The starting design was a 65-residue helical minibinder that lay with its second and third helices against an archaeal pyruvate synthase, of which the sequence here may be a single domain.

Target sequence: MKKMLEVRWHGRGGQGVWTASELLARAAISEGKYIQSFPEFGPERMGAPIRAFTRIGNEPIQMHCAVYNPDVVVVIDPSLLKAVPVTEGLNDEGILIVNSKEPPAEIREMLKVERRKIWTVPATEIAIKILNSPITNTAMLGAVARITGIVSLESVEKAVSELFSGSIVEKNIGVIKEAYKEVKSE

Starting binder: HVMSKEELLKKGRRLASEYGDPPYKPWAEDIVRQVEKIKGDKDEIKRKGFQTQLDLLELQLKNEQ

Predicted starting complex, target first:
């Protein structure tokens, strides 16, 4: 009966949180799916906690409201785990995807949560290795594709190629592919 | 290139008029209402955010044709 997947992204200003939501939406469009993508509205400052949202469905999306009960929460910046309530509103059977080199059990212990599915991916380390920069938003797209299956890896790569240009395209595709492989489940 | 407030309003109103059925028309109109509240062109981050939403709406509509 669920006709739609709702994703909430958590990060900080300057980390490409809105861009990650946009890229996921573009990948879904290329597969003939229906989307909404929007940032949390309000002042944004470099380094401040920010959120973005993606809705993906197989039918036109009729609602216009904020995402109150996401199916998936993606934490781009692990410092937010202790700074904001990243699991607020996340469904009991929902998925939490965290940029961390730690196994999911460590994240569960830190957050004291039950029933949610927790995944980690060492996106910062992957981004440094391939991009020579700690810009992790595209790595997290690889993890989302692998864990949710809502879009294919190929569609994500196409979205990156269409939105970016130059040598950064190939590097971001490399980051996405590596993150896709390196996700850890409980 | 980040669109000005005026450019955003023009695009949003065009999309609302060209694609008049729910959910797209109300969605485009909501974006226009939010753009109308922007104070001038200094808030580049907000303008870029609305531009992205309009670009995605347009892309989605083209795929349905």
């Amino acid at each position: 009966m669920k006709k739609m997947l709702e994703v909430r992204w958590h990060g900080r200003g300057g980390q490409g949180v809105w861009t990650a939501s946009e890229l996921l939406a573009r990948a879904a469009i290329s597969e003939g799916k229906y989307i909404q993508s929007f940032p949390e509205f309000g002042p944004e400052r470099m380094g401040a906690p920010i959120r973005a949202f993606t809705r993906i469905g197989n039918e036109p999306i009729q609602m216009h409201c904020a995402v109150y009960n996401p199916d998936v929460v993606v934490v781009i910046d692990p410092s937010l785990l202790k700074a904001v309530p990243v699991t607020e509103g996340l469904n009991d059977e929902g998925i939490l995807i965290v940029n961390s080199k730690e196994p999911p059990a460590e994240i569960r212990e830190m957050l004291k949560v039950e029933r949610r599915k927790i995944w980690t991916v060492p996106a910062t380390e992957i981004a440094i290795k391939i991009l020579n920069s700690p810009i992790t938003n595209t790595a997290m797209l690889g993890a989302v594709a692998r864990i949710t299956g809502i879009v294919s890896l190929e569609s994500v790569e196409k979205a990156v190629s269409e939105l970016f240009s130059g040598s950064i395209v190939e590097k971001n595709i490399g980051v996405i592919k590596e993150a896709y492989k390196e996700v850890k489940s409980e | 290139h980040v669109m000005s407030k005026e450019e955003l309003l023009k695009k949003g109103r065009r999309l609302a008029s060209e694609y008049g059925d729910p959910p797209y028309k109300p969605w485009a109109e909501d974006i226009v209402r939010q753009v109308e509240k922007i104070k001038g062109d200094k808030d580049e981050i907000k303008r870029k955010g609305f531009q992205t939403q309009l670009d995605l709406l347009e892309l989605q509509l083209k795929n349905e044709q």

Helix 3 made most of the contacts, running from the target's Trp18 and Phe41, past Glu22, to Ile29 and the strand carrying Ile35. From helix 2, the binder's Pro23 and Trp27 met the target loop spanning Pro60 to His64. All structures and effects on binding described here were computed, not measured in a laboratory.

## Position 24

The variant carrying valine in place of Tyr24 was predicted to underperform the starting design. This helix 2 tyrosine only grazed the target's Tyr34 and Pro60, yet with valine the binder could not be placed reliably. Lost reach, or valine's poorer fit to a helix, may have been responsible.

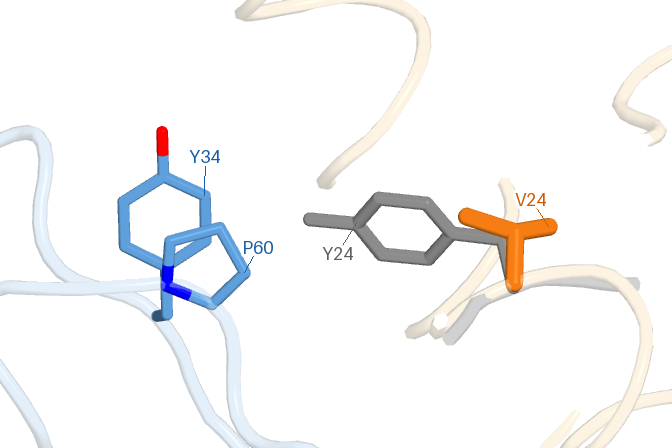
Valine (orange) in place of the binder's Tyr24 (gray), with the target's Tyr34 and Pro60 in blue. Dashes in these pictures mark polar contacts in a single prediction; some don't hold up in repeat predictions, and the text doesn't count them.

## Position 34

The predicted outcome of methionine in place of Gln34 was a loss of binding. The glutamine, on helix 2, just brushed the target's Phe41, and the variant had no dependable pose. So slight a contact did not explain the loss.

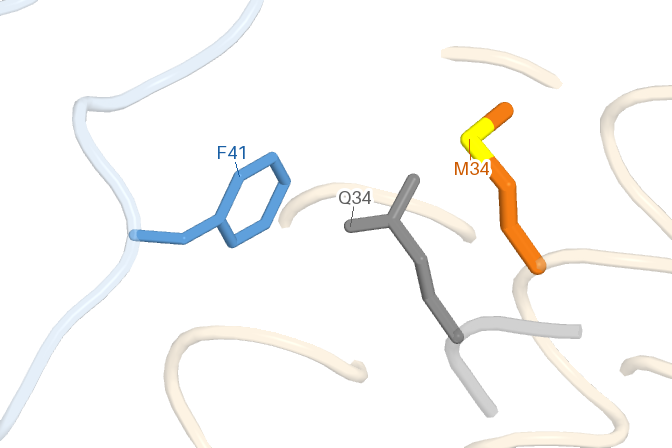
Methionine in place of Gln34, beside the target's Phe41.

## Position 64

Methionine in place of Glu64 was, by prediction, probably a neutral change. At the end of helix 3, both side chains rested against the target's Tyr34, suggesting that this contact did not need a charge. The glutamate was retained.

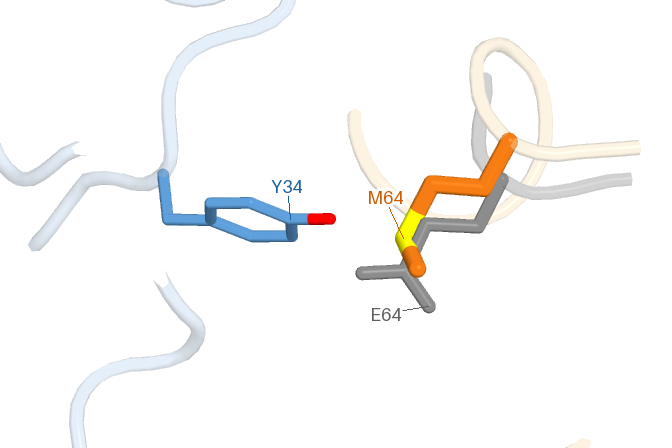
Methionine in place of Glu64, beside the target's Tyr34.

## Position 23

For leucine in place of Pro23, computed binding was lower. The proline had nestled against the target's Pro60, Ile61 and Gln62, whereas leucine left the binder's placement uncertain. The compact ring probably both fitted this loop and shaped the start of helix 2.

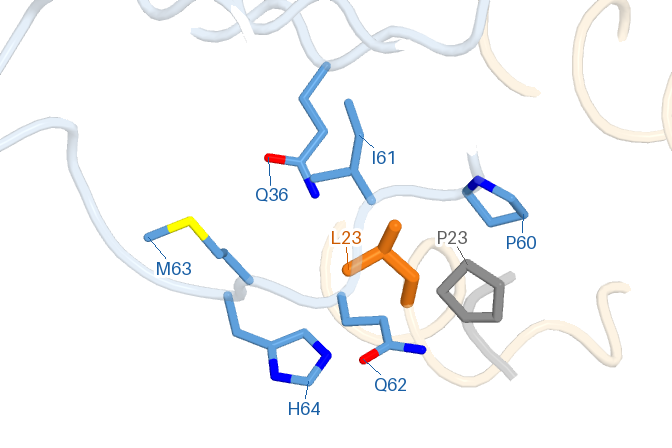
Leucine in place of Pro23, with the target's Gln36 and Pro60 to His64.

## Position 56

With glutamate in place of Leu56, affinity was expected to fall sharply. The leucine, on helix 3, had packed against the target's Glu22, Arg26 and Ile35, and no convincing complex emerged without it. A carboxylate here would presumably be partly buried and repelled by Glu22.

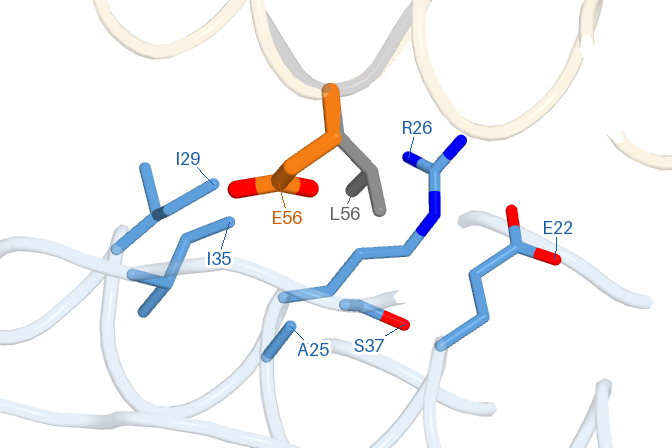
Glutamate in place of Leu56, overlaid on the earlier pose near the target's Glu22, Arg26 and Ile35.

## Valine at 56

The binder carrying valine in place of Leu56 fell far short of the running best in predicted binding. Its pose was unresolved. Valine is hydrophobic but shorter and branched near the backbone, so it probably could not fill the space between the target's Glu22 and Ile35.

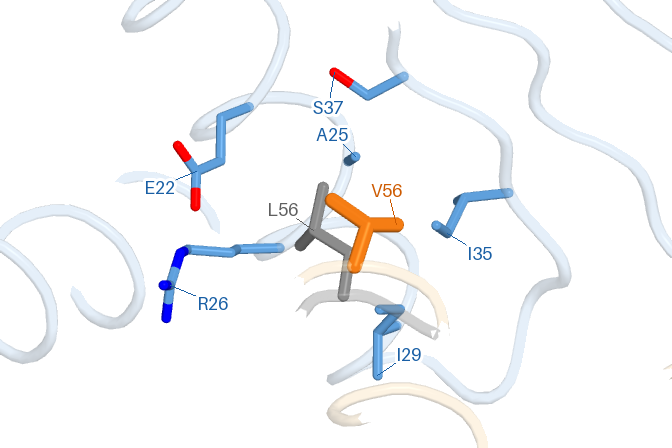
Valine in place of Leu56, near the target's Glu22, Ala25 and Ile35.

## Positions 34 and 49

Tyrosine in place of Gln34 together with methionine in place of Gly49 brought a large loss of modelled binding. The original residues had lightly touched the target's Phe41 and Trp18, respectively, and the variant found no reliable seat. Adding a side chain at the glycine may have crowded helix 3 against the target, but the two effects could not be separated.

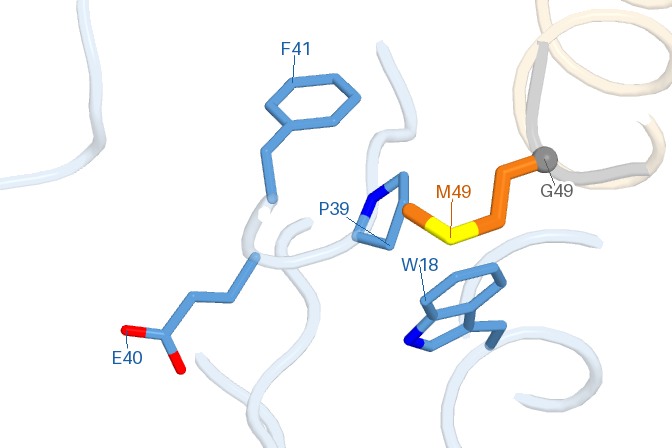
Methionine in place of Gly49, overlaid on the earlier pose with the target's Trp18, Pro39, Glu40 and Phe41.

## Lysine at 56

Lysine in place of Leu56 made what was probably, on the prediction, a much worse binder. No trustworthy pose remained. Although lysine might have paired with the target's Glu22, the cost of putting a charge into leucine's niche beside the target's Ile35 apparently mattered more.

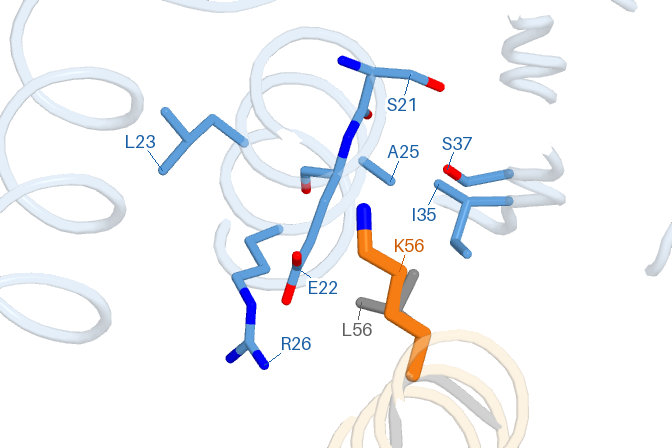
Lysine in place of Leu56, overlaid on the earlier pose near the target's Glu22, Arg26 and Ile35.

## Position 50

For tyrosine in place of Phe50, predicted binding was higher, and this variant became the running best. Both rings packed from helix 3 against the target's Phe41, so the contacts offered no clear reason. The hydroxyl may have suited a partly exposed edge while preserving the aromatic pairing.

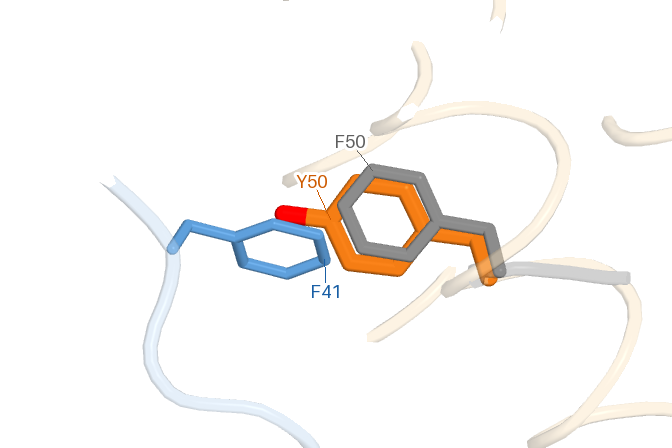
Tyrosine in place of Phe50, beside the target's Phe41.

## Positions 23 and 56

With aspartate in place of both Pro23 and Leu56, affinity was expected to drop steeply. The proline had met the target's Pro60 loop and the leucine its Glu22 and Ile35; the variant could not be docked with confidence. Short, charged side chains probably suited neither patch, though their separate costs were unknown.

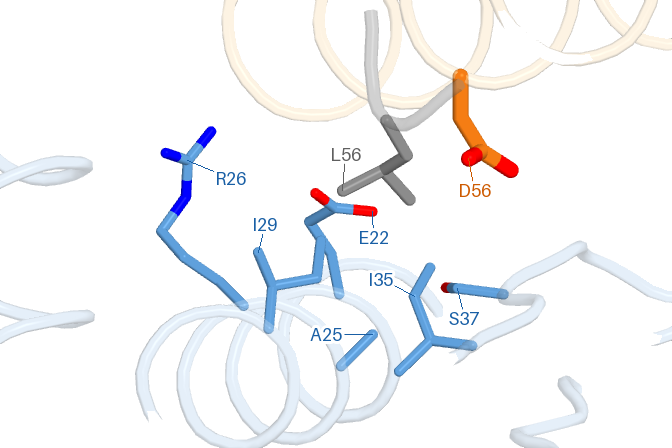
Aspartate in place of Leu56, near the target's Glu22, Arg26 and Ile35.

## Methionine at 56

The variant with methionine in place of Leu56 was predicted to bind less well than the running best. Methionine kept the contacts with the target's Glu22 and Ile35 and reached Ser37. Around it, the binder's Lys48, Leu59 and Gln60 gained packing against the target's Trp18, Arg26 and Tyr34, respectively, while the binder's Thr52 left Glu22 and Gln60 stopped packing against Ile35. The longer chain seemed to be accommodated only by shifting helix 3 into a poorer fit.

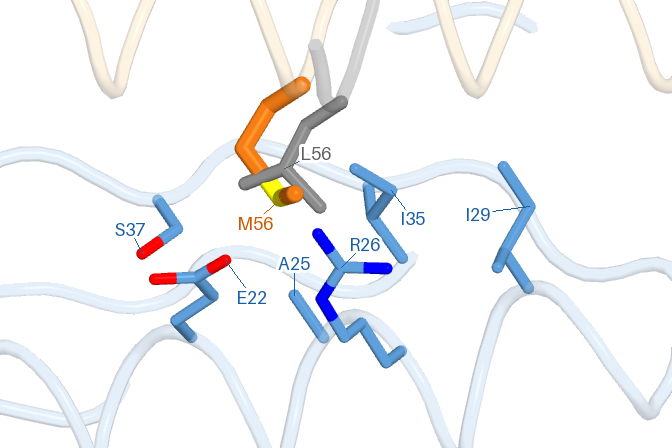
Methionine in place of Leu56, near the target's Glu22, Ile35 and Ser37.

## Position 46

The outcome of glutamate in place of Lys46 was a loss of computed binding. Either residue lay against the target's Phe41, but farther along helix 3, Asn63 lost its hydrogen bond to the backbone of the target's Ile29. Reversing the charge near an acidic target loop may have nudged the helix.

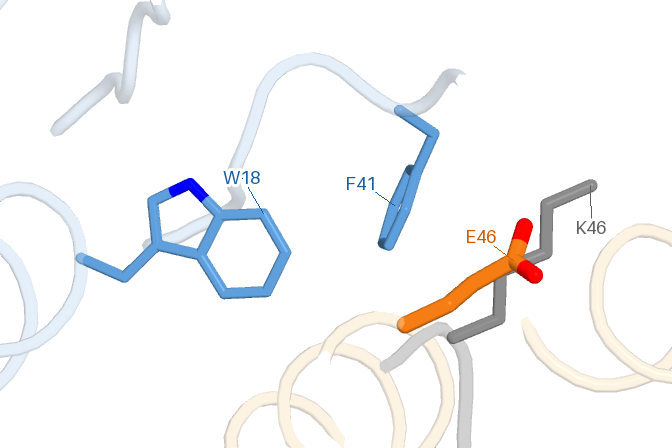
Glutamate in place of Lys46, with the target's Trp18 and Phe41.

## Position 60

Leucine in place of Gln60 was modelled as probably far worse for binding. This helix 3 glutamine had packed against the target's Ile29 and Ile35 and hydrogen-bonded to the Ile35 backbone. Leucine's side chain cannot make that bond, which may be why no well-defined complex emerged.

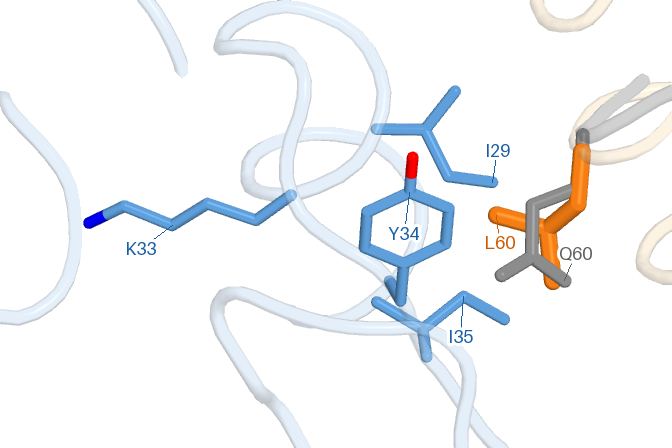
Leucine in place of Gln60, overlaid on the earlier pose with the target's Ile29, Lys33, Tyr34 and Ile35.

## Positions 52 and 64

For isoleucine in place of Thr52 with glutamine in place of Glu64, predicted binding was higher, and both were carried forward. Isoleucine kept the contact with the target's Glu22 and added Trp18, a natural partner for a hydrocarbon side chain. Glutamine settled against the target's Tyr34, which glutamate had only skimmed in the running best.

Elsewhere, the binder's Tyr24 gained packing against the target's Pro60 and a hydrogen bond to its Ile61 backbone. The binder's Leu59 reached the target's Arg26, although Gln60 lost its packing against the target's Ile35. Neither substitution could be credited alone.

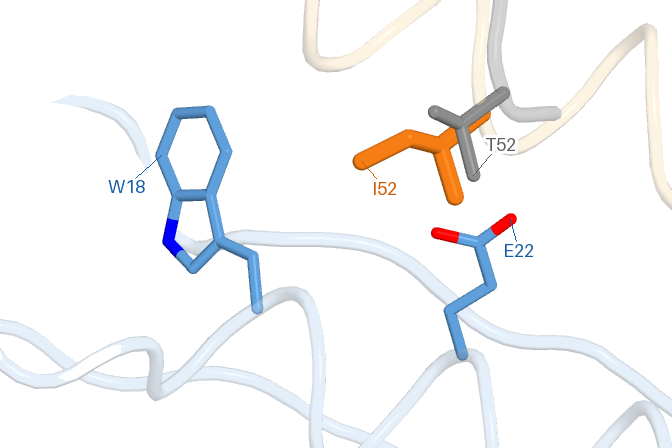
Isoleucine in place of Thr52, with the target's Trp18 and Glu22.

## Threonine at 23

With threonine in place of Pro23, affinity was expected to fall. Threonine still touched the target's Pro60 but lost Ile61 and Gln62. Next door, the binder's Tyr24 lost its hydrogen bond and its packing against the target's Tyr34 and Pro60, suggesting that proline also held its neighbour in position.

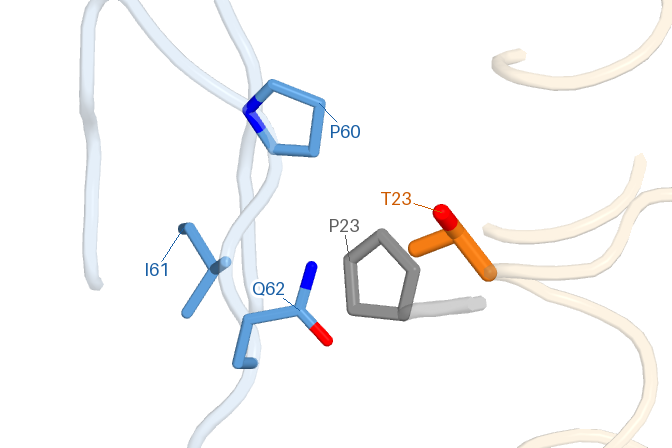
Threonine in place of Pro23, with the target's Pro60, Ile61 and Gln62.

## Position 26

The binder carrying arginine in place of Pro26 was predicted to outperform the running best, and it took over that role. This proline had scarcely reached the target's His64, whereas arginine hydrogen-bonded to the backbone of the target's Gln62. The long donor side chain likely helped, and removing a proline may also have steadied helix 2.

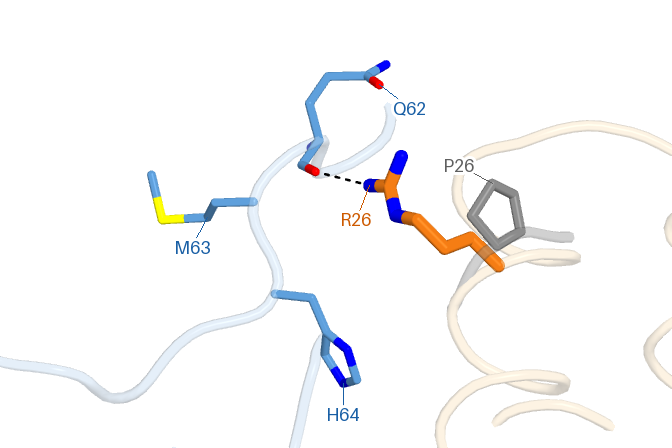
Arginine in place of Pro26, with the target's Gln62, Met63 and His64.

## Arginine at 56

The result of arginine in place of Leu56 was a large loss of predicted binding. Leucine had sat against the target's Glu22, Ala25 and Ile35, and with arginine the pose became uncertain. The bulky charged group was probably a poor match for so snug a site.

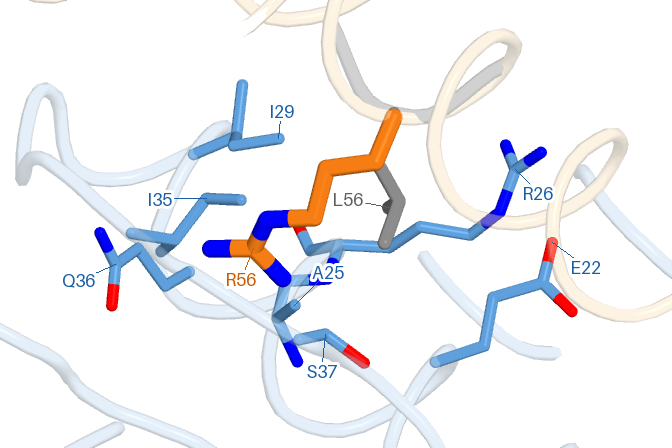
Arginine in place of Leu56, overlaid on the earlier pose near the target's Glu22, Ala25 and Ile35.

## The best design and what the target favored

The best design overall carried arginine in place of Pro26, tyrosine in place of Phe50, isoleucine in place of Thr52 and glutamine in place of Glu64. It was predicted to bind far better than the start, with a confidently modelled interface.

Final binder: HVMSKEELLKKGRRLASEYGDPPYKRWAEDIVRQVEKIKGDKDEIKRKGYQIQLDLLELQLKNQQ

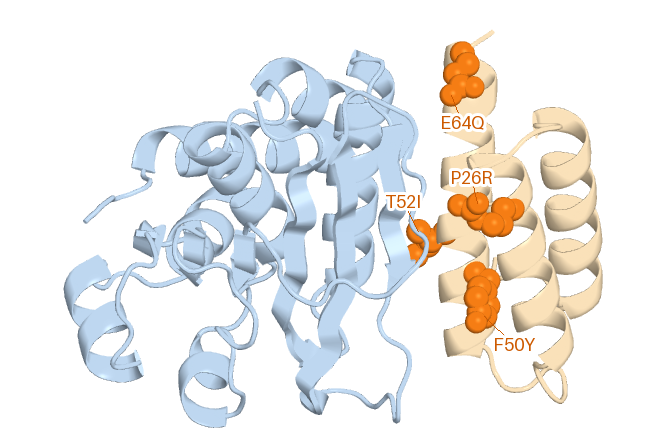
The final complex, with the target pale blue, the binder pale orange and the side chains that differ from the start as orange spheres.

On the binder's helix 3, the predictions favored leucine at 56, between the target's Glu22 and Ile35, and glutamine at 60, bonded to the strand backbone. They preferred tyrosine to phenylalanine at 50 and lysine to glutamate at 46, both against the target's Phe41. Isoleucine at 52 and glutamine at 64 were favored as a pair. On helix 2, they favored proline at 23 against the target's Pro60 loop, with tyrosine at 24 and arginine at 26 hydrogen-bonding to that loop's backbone.

Among single substitutions, the predictions weighed most heavily against a charged or shorter side chain at 56 and against leucine at 60. Methionine at 56 or 34 was also disfavored, as were the replacements tried for Pro23 and Tyr24 and, strongly, added bulk at 34 and 49 together.